# Fitting a nanobody to an Octadecabacter DUF995 protein

How can a binder cover large aromatic side chains while satisfying the charged and polar groups beside them? That is the problem posed by this site on a DUF995 domain-containing protein from Octadecabacter, where tryptophans and valines on strands lie near a helical glutamate and exposed backbone. All structures and binding outcomes described here are computed predictions, not measurements.

Target sequence: MFAKKFLNPLKAAPLAVVLSLGTPMFAENSSRARIPEGAVLADPTSLLRMFSGRTSDWGGGSAAFWAADGTFRAVNPSEQSLGYGTWFVTSASRMCYEGTWAWRQDFGVQTRDVDVCTRFMIDAEGQVWTTTEGMGGPWFPFFDDNINTGDFVSPGFEATASMLGMMRVPADG

Starting nanobody (VHH): QVQLVESGGGLVQVGGSLRLSCVVSGSDFSVFTAGWYRQAPGKRREMVADITRSGTAKYAGSVKGRFTISRDNAKKTSYLQMNNVKPEDTGVYYCRLQFPIQYWGQGTQVTVSS

Predicted structure:
Amino acid sequence: MFAKKFLNPLKAAPLAVVLSLGTPMFAENSSRARIPEGAVLADPTSLLRMFSGRTSDWGGGSAAFWAADGTFRAVNPSEQSLGYGTWFVTSASRMCYEGTWAWRQDFGVQTRDVDVCTRFMIDAEGQVWTTTEGMGGPWFPFFDDNINTGDFVSPGFEATASMLGMMRVPADG
Amino acid sequence: QVQLVESGGGLVQVGGSLRLSCVVSGSDFSVFTAGWYRQAPGKRREMVADITRSGTAKYAGSVKGRFTISRDNAKKTSYLQMNNVKPEDTGVYYCRLQFPIQYWGQGTQVTVSS
């Protein structure tokens, strides 16, 4: 009940006033301050195991499958879009994918080239950290609990490809 | 390159309101599904809301009716209006673009105090 409001009789200006500069959000989320001392670049073989033969669930119905042969397929059914191409891990602990994305527009199918790399480190407790920037960060904790063994993408990919009139999606075709 | 910058986080009282913004640079924002995710300490990062290129929104059950996602493609910005906030809304809120290319912002802290 509001009787507890009098715990702060008018000192306050509400916390909203008091905290105007008390905890700058930017400083707390600054890059290097968030990565534990002693973190090392993720071993490329371990990084490959994290993705190879597995599906990343990107949420909202979208997902990508990282095939063991170095190809990938991705789908977002709610946008009637799909992606395909190649993925790989580098000796510099990056996971990269390159390819083509296709989607429905009012007047037809559109495409765009994609080229994305992320870098990974692992701390002493086994927590994985990731960045799309250089070694100076910013670094963010990475959680792989939305990466699951198996291909959960290809059925939706094929259905989307059919809807787009792309019965065989070229990467090598 | 593509950058996503969140703003508008901070301390808010239970039952109050807060509006988060995510400004995107270095990309054609209009071709992406935009979204907001959040992470509380000790918990997994979870979806809060998505909005498609055409403006169709989806919400997590825990925020439906209280939060509203919107986008302004001309300003390359997505918004999360948070109304009637609860202590369980406390966490770091991340802006996301999620076409085949996934981009994440650095996060903005929201703290709901009683």

Numbering is sequential along each chain and follows no antibody scheme. At the start, binder T33 in CDR1 and T52 and R53 in CDR2 gather around target E79. In CDR3, binder R96 and Q102 meet target W58, while binder F99, P100 and I101 cover target W101, W103, V114 and V116. Each step mutates the current lead, the best design so far, and is compared with it.

Step 1. The mutations are F32L+T33L+R96K+F99L. Binder F32 has no steady contact, T33 hydrogen-bonds to target E79, R96 engages target W58, and F99 lies against target S81, W101 and W103. Provided these mutations are present, the binder's hold on the target is predicted to loosen, so the starting design stays. No reliable pose emerges. Leucine cannot make threonine's hydrogen bond or offer a flat ring, and either loss could matter.

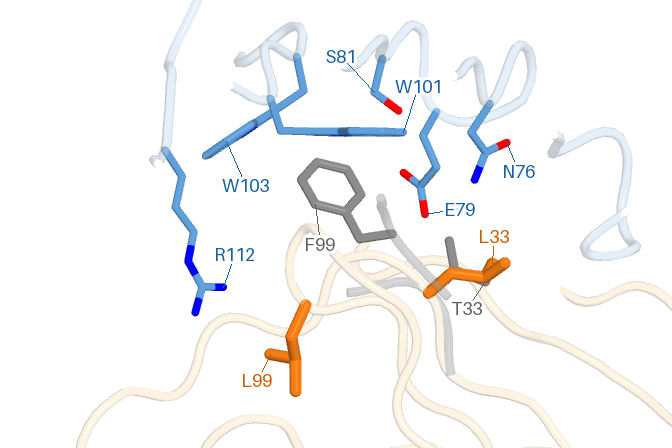
F99L and T33L on the earlier design's pose near target E79, W101 and W103, with old side chains gray, new ones orange and target residues blue. Here and below, any dashes link polar atoms that lie close in one sampled model; the text counts only contacts that most of the models share.

Step 2. T33H+R53H changes two partners of target E79: T33 hydrogen-bonds to it, and R53 forms a salt bridge with it while also touching target W103. It would seem that the pair leaves predicted affinity lower, and the lead is unchanged. The variant's placement is uncertain. Histidine is bulkier than threonine and mostly uncharged, so two of them may fit poorly around the carboxylate.

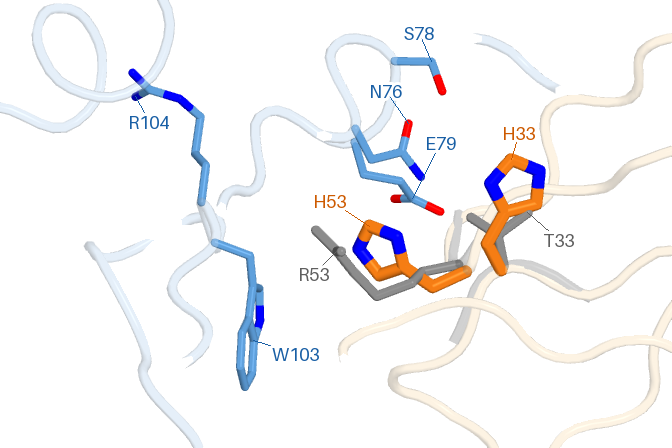
R53H and T33H on the earlier design's pose, near target S78, E79 and W103.

Step 3. F32L+Y103E alters F32, which has no steady partner, and the binder's Y103, a CDR3 residue that grazes target V116. What it does, basically, is reduce predicted binding, and it is set aside. There is no dependable pose, and the sparse original contacts do not explain the loss. These rings may help support the binder's own loops.

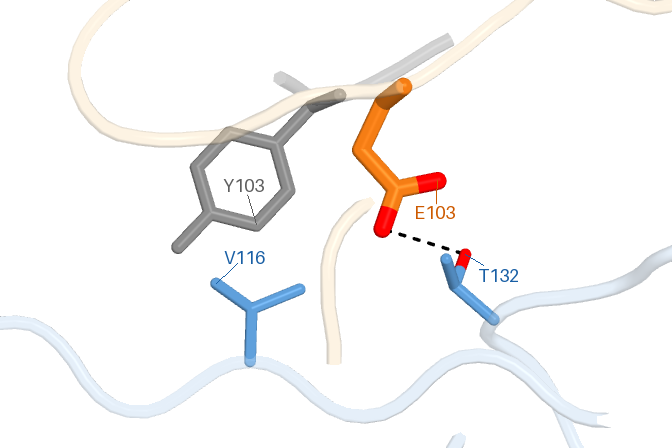
Y103E beside target V116 and T132.

Step 4. S27I+K58Y+F99V touches all three loops. Binder S27 has no lasting contact, K58 brushes target G60 and S78, and F99 rests on target W101 and W103. With these applied, modelled binding is reduced, and the lead stands. New contacts cannot be assigned, but valine is plausibly too short to replace the phenyl ring against two tryptophans.

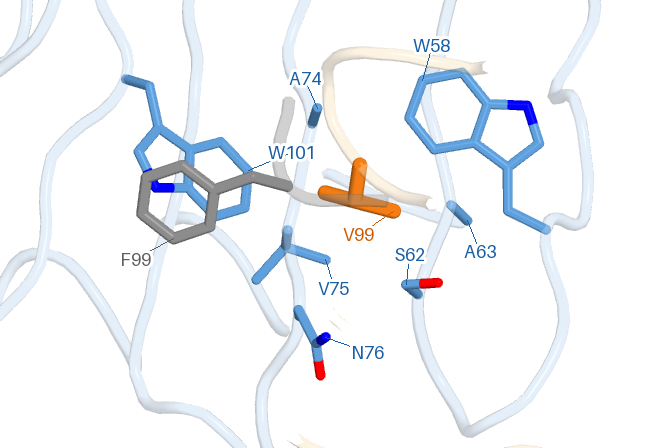
F99V among target W58, S62, N76 and W101.

Step 5. F32L+P100R pairs the same CDR1 mutation with a change at P100, which sits against target W101 and V114 and hydrogen-bonds through its backbone to target Y97. This variant is expected to show weaker binding than the current lead and is dropped. It finds no clear pose. A long, charged arginine may be hard to accommodate on that nonpolar patch, although F32L could contribute.

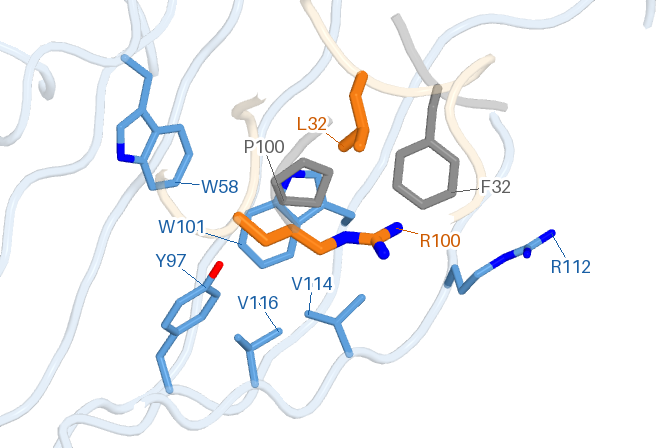
P100R and F32L with target Y97, W101 and V114.

Step 6. R53S+Q98G+P100A shrinks three residues: R53, salt-bridged to target E79; Q98, lightly touching target W58, G59, S62 and N76; and P100, against target W101 and V114. The prediction is impaired binding, so none is kept. No pose is trustworthy enough to inspect. Adding glycine while removing proline could make CDR3 too flexible, but the effects are not separated.

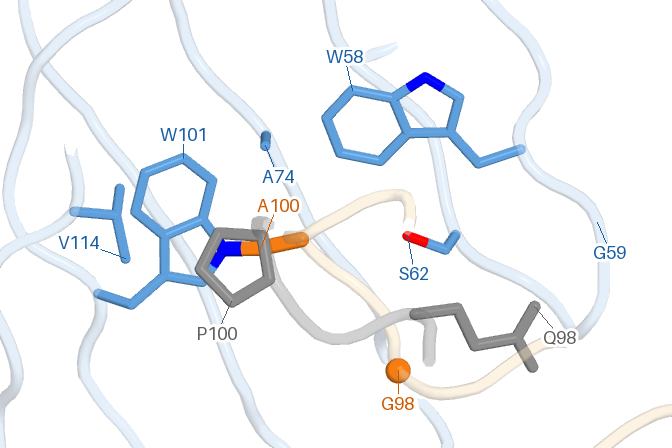
P100A and Q98G near target W58, S62, W101 and V114.

Step 7. T33E+Q98L replaces the threonine bonded to target E79 and the glutamine skimming target W58 and its neighbours. Provided both are present, the binder's hold is expected to loosen, and the lead remains. The bound arrangement is unresolved, though a glutamate placed beside target E79 would probably repel it.

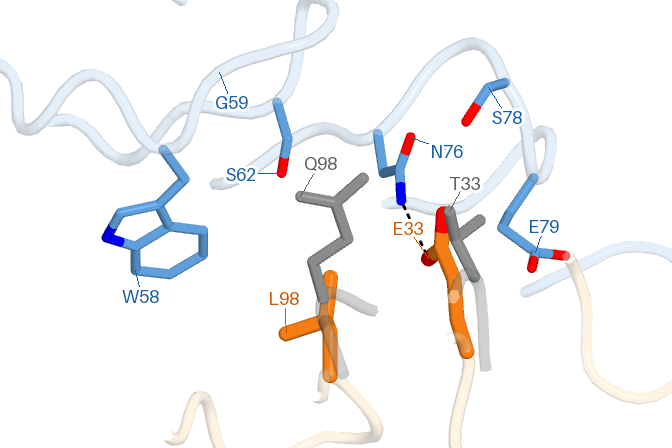
Q98L and T33E near target W58, S62 and E79.

Step 8. F32L+D50E+R53Y+R96E changes the noncontacting F32, a CDR2 aspartate that just reaches target G60, and the arginines engaging target E79 and W58. It would seem that this set leaves computed affinity lower, and it is discarded. No convincing complex forms. Removing two positive charges and adding a negative one may be unfavorable at a site containing target E79.

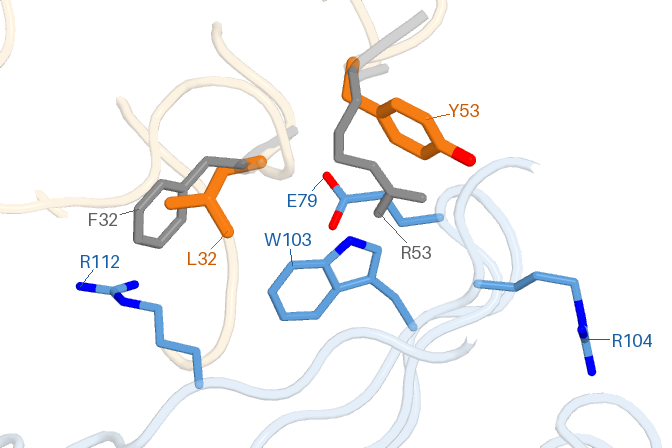
R53Y and F32L with target E79, W103, R104 and R112.

Step 9. S27T+F99Y adds a methyl group to S27, which has no steady contact, and a hydroxyl to F99, which meets target S81, W101 and W103. What the pair does is reduce predicted binding, leaving the lead in place. Its pose is uncertain. The space around the ring may have no room or partner for a hydroxyl, though S27T cannot be excluded.

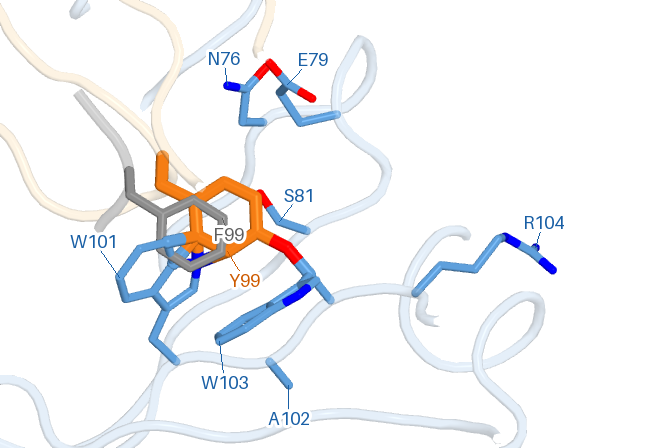
F99Y near target E79, S81, W101 and W103.

Step 10. The mutations are D50Y+T52L+S54Y+P100A. In CDR2, D50 grazes target G60, T52 rests on target E79 and S54 has no steady partner, while P100 in CDR3 covers target W101 and V114. With these applied, predicted binding is greatly enhanced, and the variant becomes the current lead. Binder Y50 now lies against target G60, L52 covers target S78 and E79, and Y54 hydrogen-bonds to the backbone of target D106. A100 keeps proline's contacts. The pose shifts, separating binder F99, I101 and Q106 from target S81, V114 and P138, respectively. The larger CDR2 side chains probably fill unused space, although no single mutation can be credited.

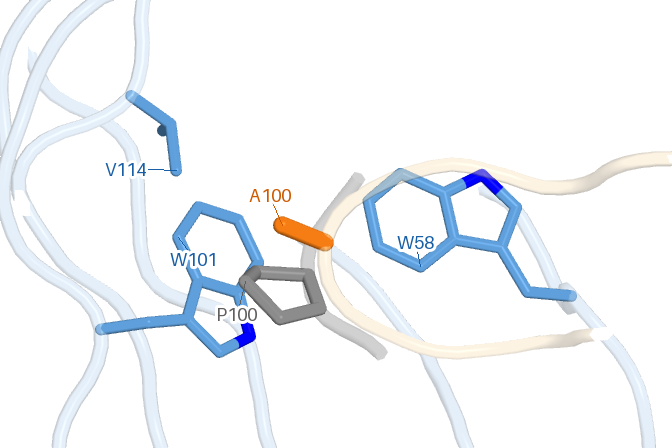
P100A beside target W58, W101 and V114.

Step 11. Y50T+Q98L replaces the ring on target G60 and a glutamine that now hydrogen-bonds to target S62. The variant is predicted to bind far more weakly than the current lead, which is retained. It cannot be placed reliably. Glycine leaves backbone exposed for a flat ring to cover, and threonine probably cannot reach it; leucine at 98 may add to the cost.

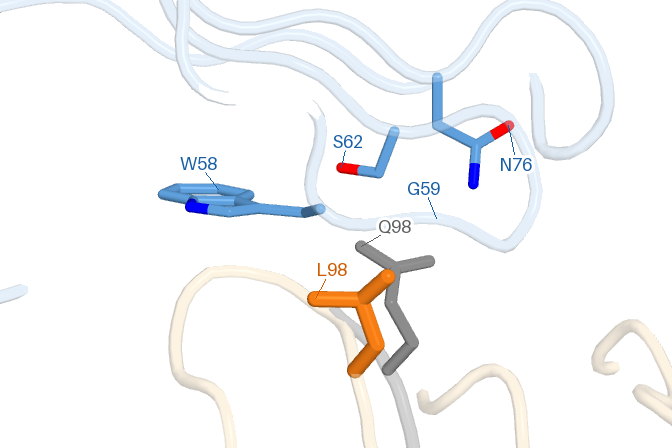
Q98L among target W58, G59, S62 and N76.

Step 12. V31I+F32Y enlarges two CDR1 residues: V31, against target W103, and F32, now just touching target E79. The model's verdict is improved binding, and both mutations join the lead. I31 and Y32 keep the same contacts, while binder W104 gains one with target F140. Fuller packing or a subtle loop adjustment may be responsible, but the contacts do not settle this.

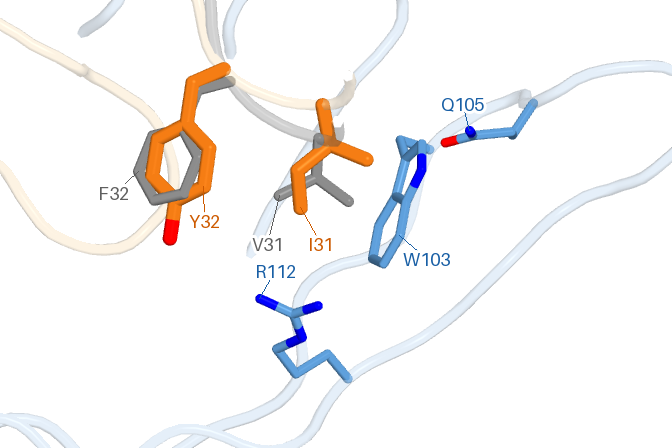
V31I and F32Y near target W103, Q105 and R112.

Step 13. D28G+Y50G+R53I changes D28 in CDR1, now salt-bridged to target R112; Y50, on target G60; and R53, which pairs with target E79 and bonds to the backbone of target E79 and R104. Provided all three are present, the modelled hold loosens sharply, and the lead stands. No clear pose remains, plausibly because two charge pairs and a packing ring disappear together.

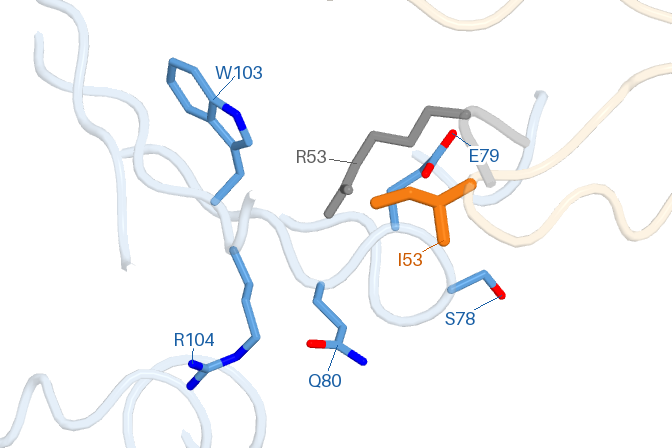
R53I on the earlier design's pose, near target E79, W103 and R104.

Step 14. R53N+Q98S shortens the arginine at target E79 and R104, along with Q98, which now rests on target W58 and bonds to the backbone of target W58 and G59. It would seem that this leaves predicted affinity much lower, so neither is kept. The new contacts are unknown. Both replacements are polar, but they may lack the reach or geometry to rebuild those bonds.

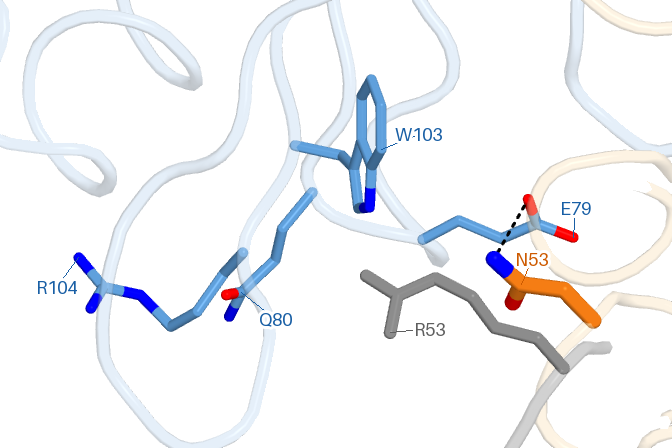
R53N with target E79, Q80, W103 and R104.

Step 15. R53S+I101R changes that same arginine and the CDR3 isoleucine lying on target V116. What the pair does, basically, is boost predicted binding, and it is carried forward. S53 gives up the salt bridge but hydrogen-bonds to target E79 through both backbone and side chain. Binder R101 still covers target V116 and adds packing and a hydrogen bond with target T132. Binder Q98 loses its bonds to the target backbone, and Q102 leaves target W58. Serine seems an adequate partner for the glutamate, while arginine offers a nonpolar stem with a polar tip. Since R53S and P100A are now both in the lead, the loss in step 6 may reflect Q98G or the different background.

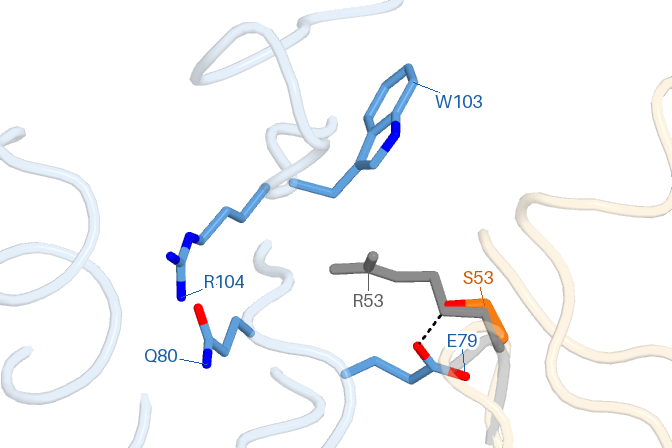
R53S with target E79, Q80, W103 and R104.

Step 16. D28V+Y54H replaces the aspartate paired with target R112 and the tyrosine now bonded to the backbone of target R104. With both applied, computed binding is greatly reduced, and the lead is unchanged. The pose shifts, leaving V28 only brushing target R112 and H54 only brushing target S78 and E79. Valine cannot form a salt bridge and histidine has less reach than tyrosine, so either could underlie the loss.

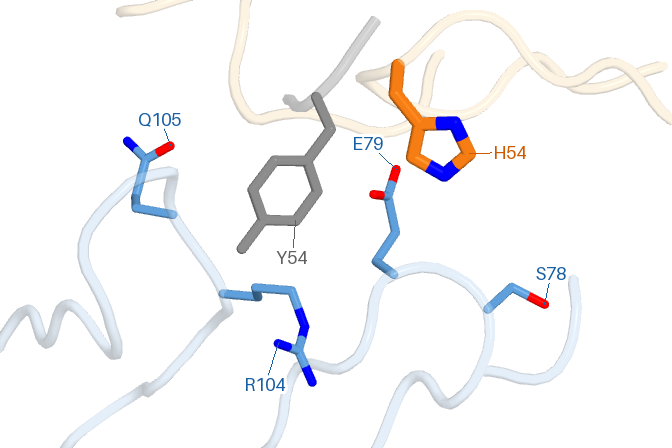
Y54H near target S78, E79, R104 and Q105.

Step 17. The mutations are D28Q+I31V+T33N+A100I. Binder D28 pairs with target R112, I31 touches target W103, T33 bonds to target E79, and A100 meets target Y97, W101 and V114. The variant is expected to show far weaker binding than the current lead and is dropped. No reliable pose is available. Neutralizing position 28, altering the hydrogen-bond geometry at 33 and crowding position 100 are all possible causes.

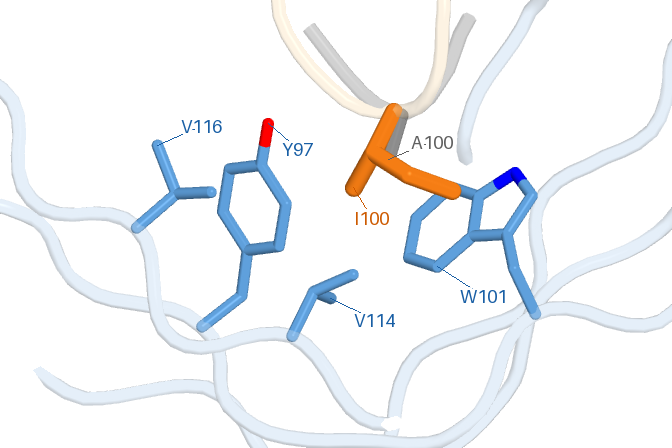
A100I on the earlier design's pose, among target Y97, W101, V114 and V116.

Step 18. A34V+R96K+Q98V changes A34 in CDR1, which has no steady contact; R96, bonded to the backbone of target W58; and Q98, against target W58 and S62. The model predicts improved binding, making this the current lead. V34 still has no steady partner, K96 keeps the backbone bond, and V98 lies on target W58. Binder T33 gains contact with target G60 and Q102 returns to target W58, while R101 loses its packing on target T132 but keeps the hydrogen bond. A compact valine may suit the tryptophan, and V34 may act within the binder, though neither is tested alone.

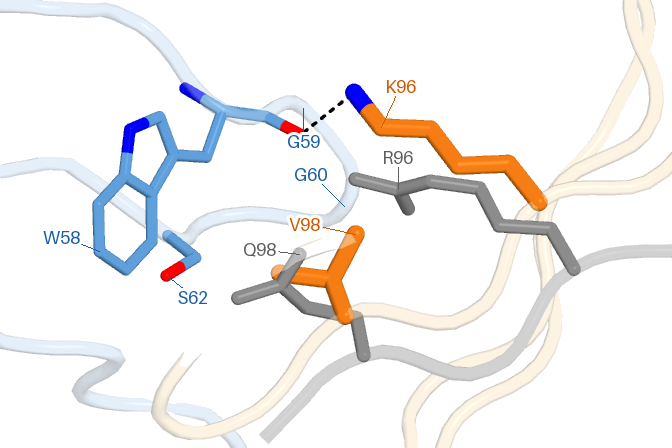
Q98V and R96K near target W58, G59, G60 and S62.

The design from step 18 is the best overall, with a confidently modelled interface and far better predicted binding than the start. It combines steps 10, 12, 15 and 18, carrying V31I+F32Y+A34V+D50Y+T52L+R53S+S54Y+R96K+Q98V+P100A+I101R.

Final sequence: QVQLVESGGGLVQVGGSLRLSCVVSGSDFSIYTVGWYRQAPGKRREMVAYILSYGTAKYAGSVKGRFTISRDNAKKTSYLQMNNVKPEDTGVYYCKLVFARQYWGQGTQVTVSS

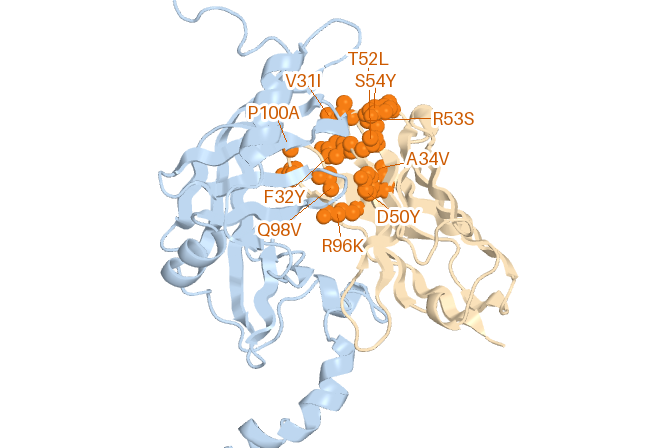
The final complex, with the target pale blue, the binder pale orange and side chains that differ from the start shown as orange spheres.

Because mutations always come in groups here, the preferences at individual positions are inferences. On the target's strands, the predictions favor a closely fitted CDR3: phenylalanine at 99 against target W101 and W103, a small residue at 100 whose backbone can bond to target Y97, and valine at 98 with glutamine at 102 against target W58. Lysine or arginine at 96 supplies a hydrogen bond to that tryptophan's backbone, and arginine at 101 spans target V116 and T132.

Around target E79, the predictions favor small hydroxyl donors at binder positions 33 and 53, with no need for a salt bridge. Larger residues flank them: tyrosine at 50 over target G60, leucine at 52 on target S78 and E79, and tyrosine at 54 reaching the target backbone, at S78 in the final model. Aspartate at 28 complements target R112.

The predictions disfavor combinations that remove that aspartate, shrink the tyrosine at 50 or 54, replace binder T33 or F99, or put leucine at 32 or a bulky residue at 100. Even among nonpolar residues, shape appears to matter: at binder position 98, valine accompanies a predicted gain, whereas leucine appears only in predicted losses.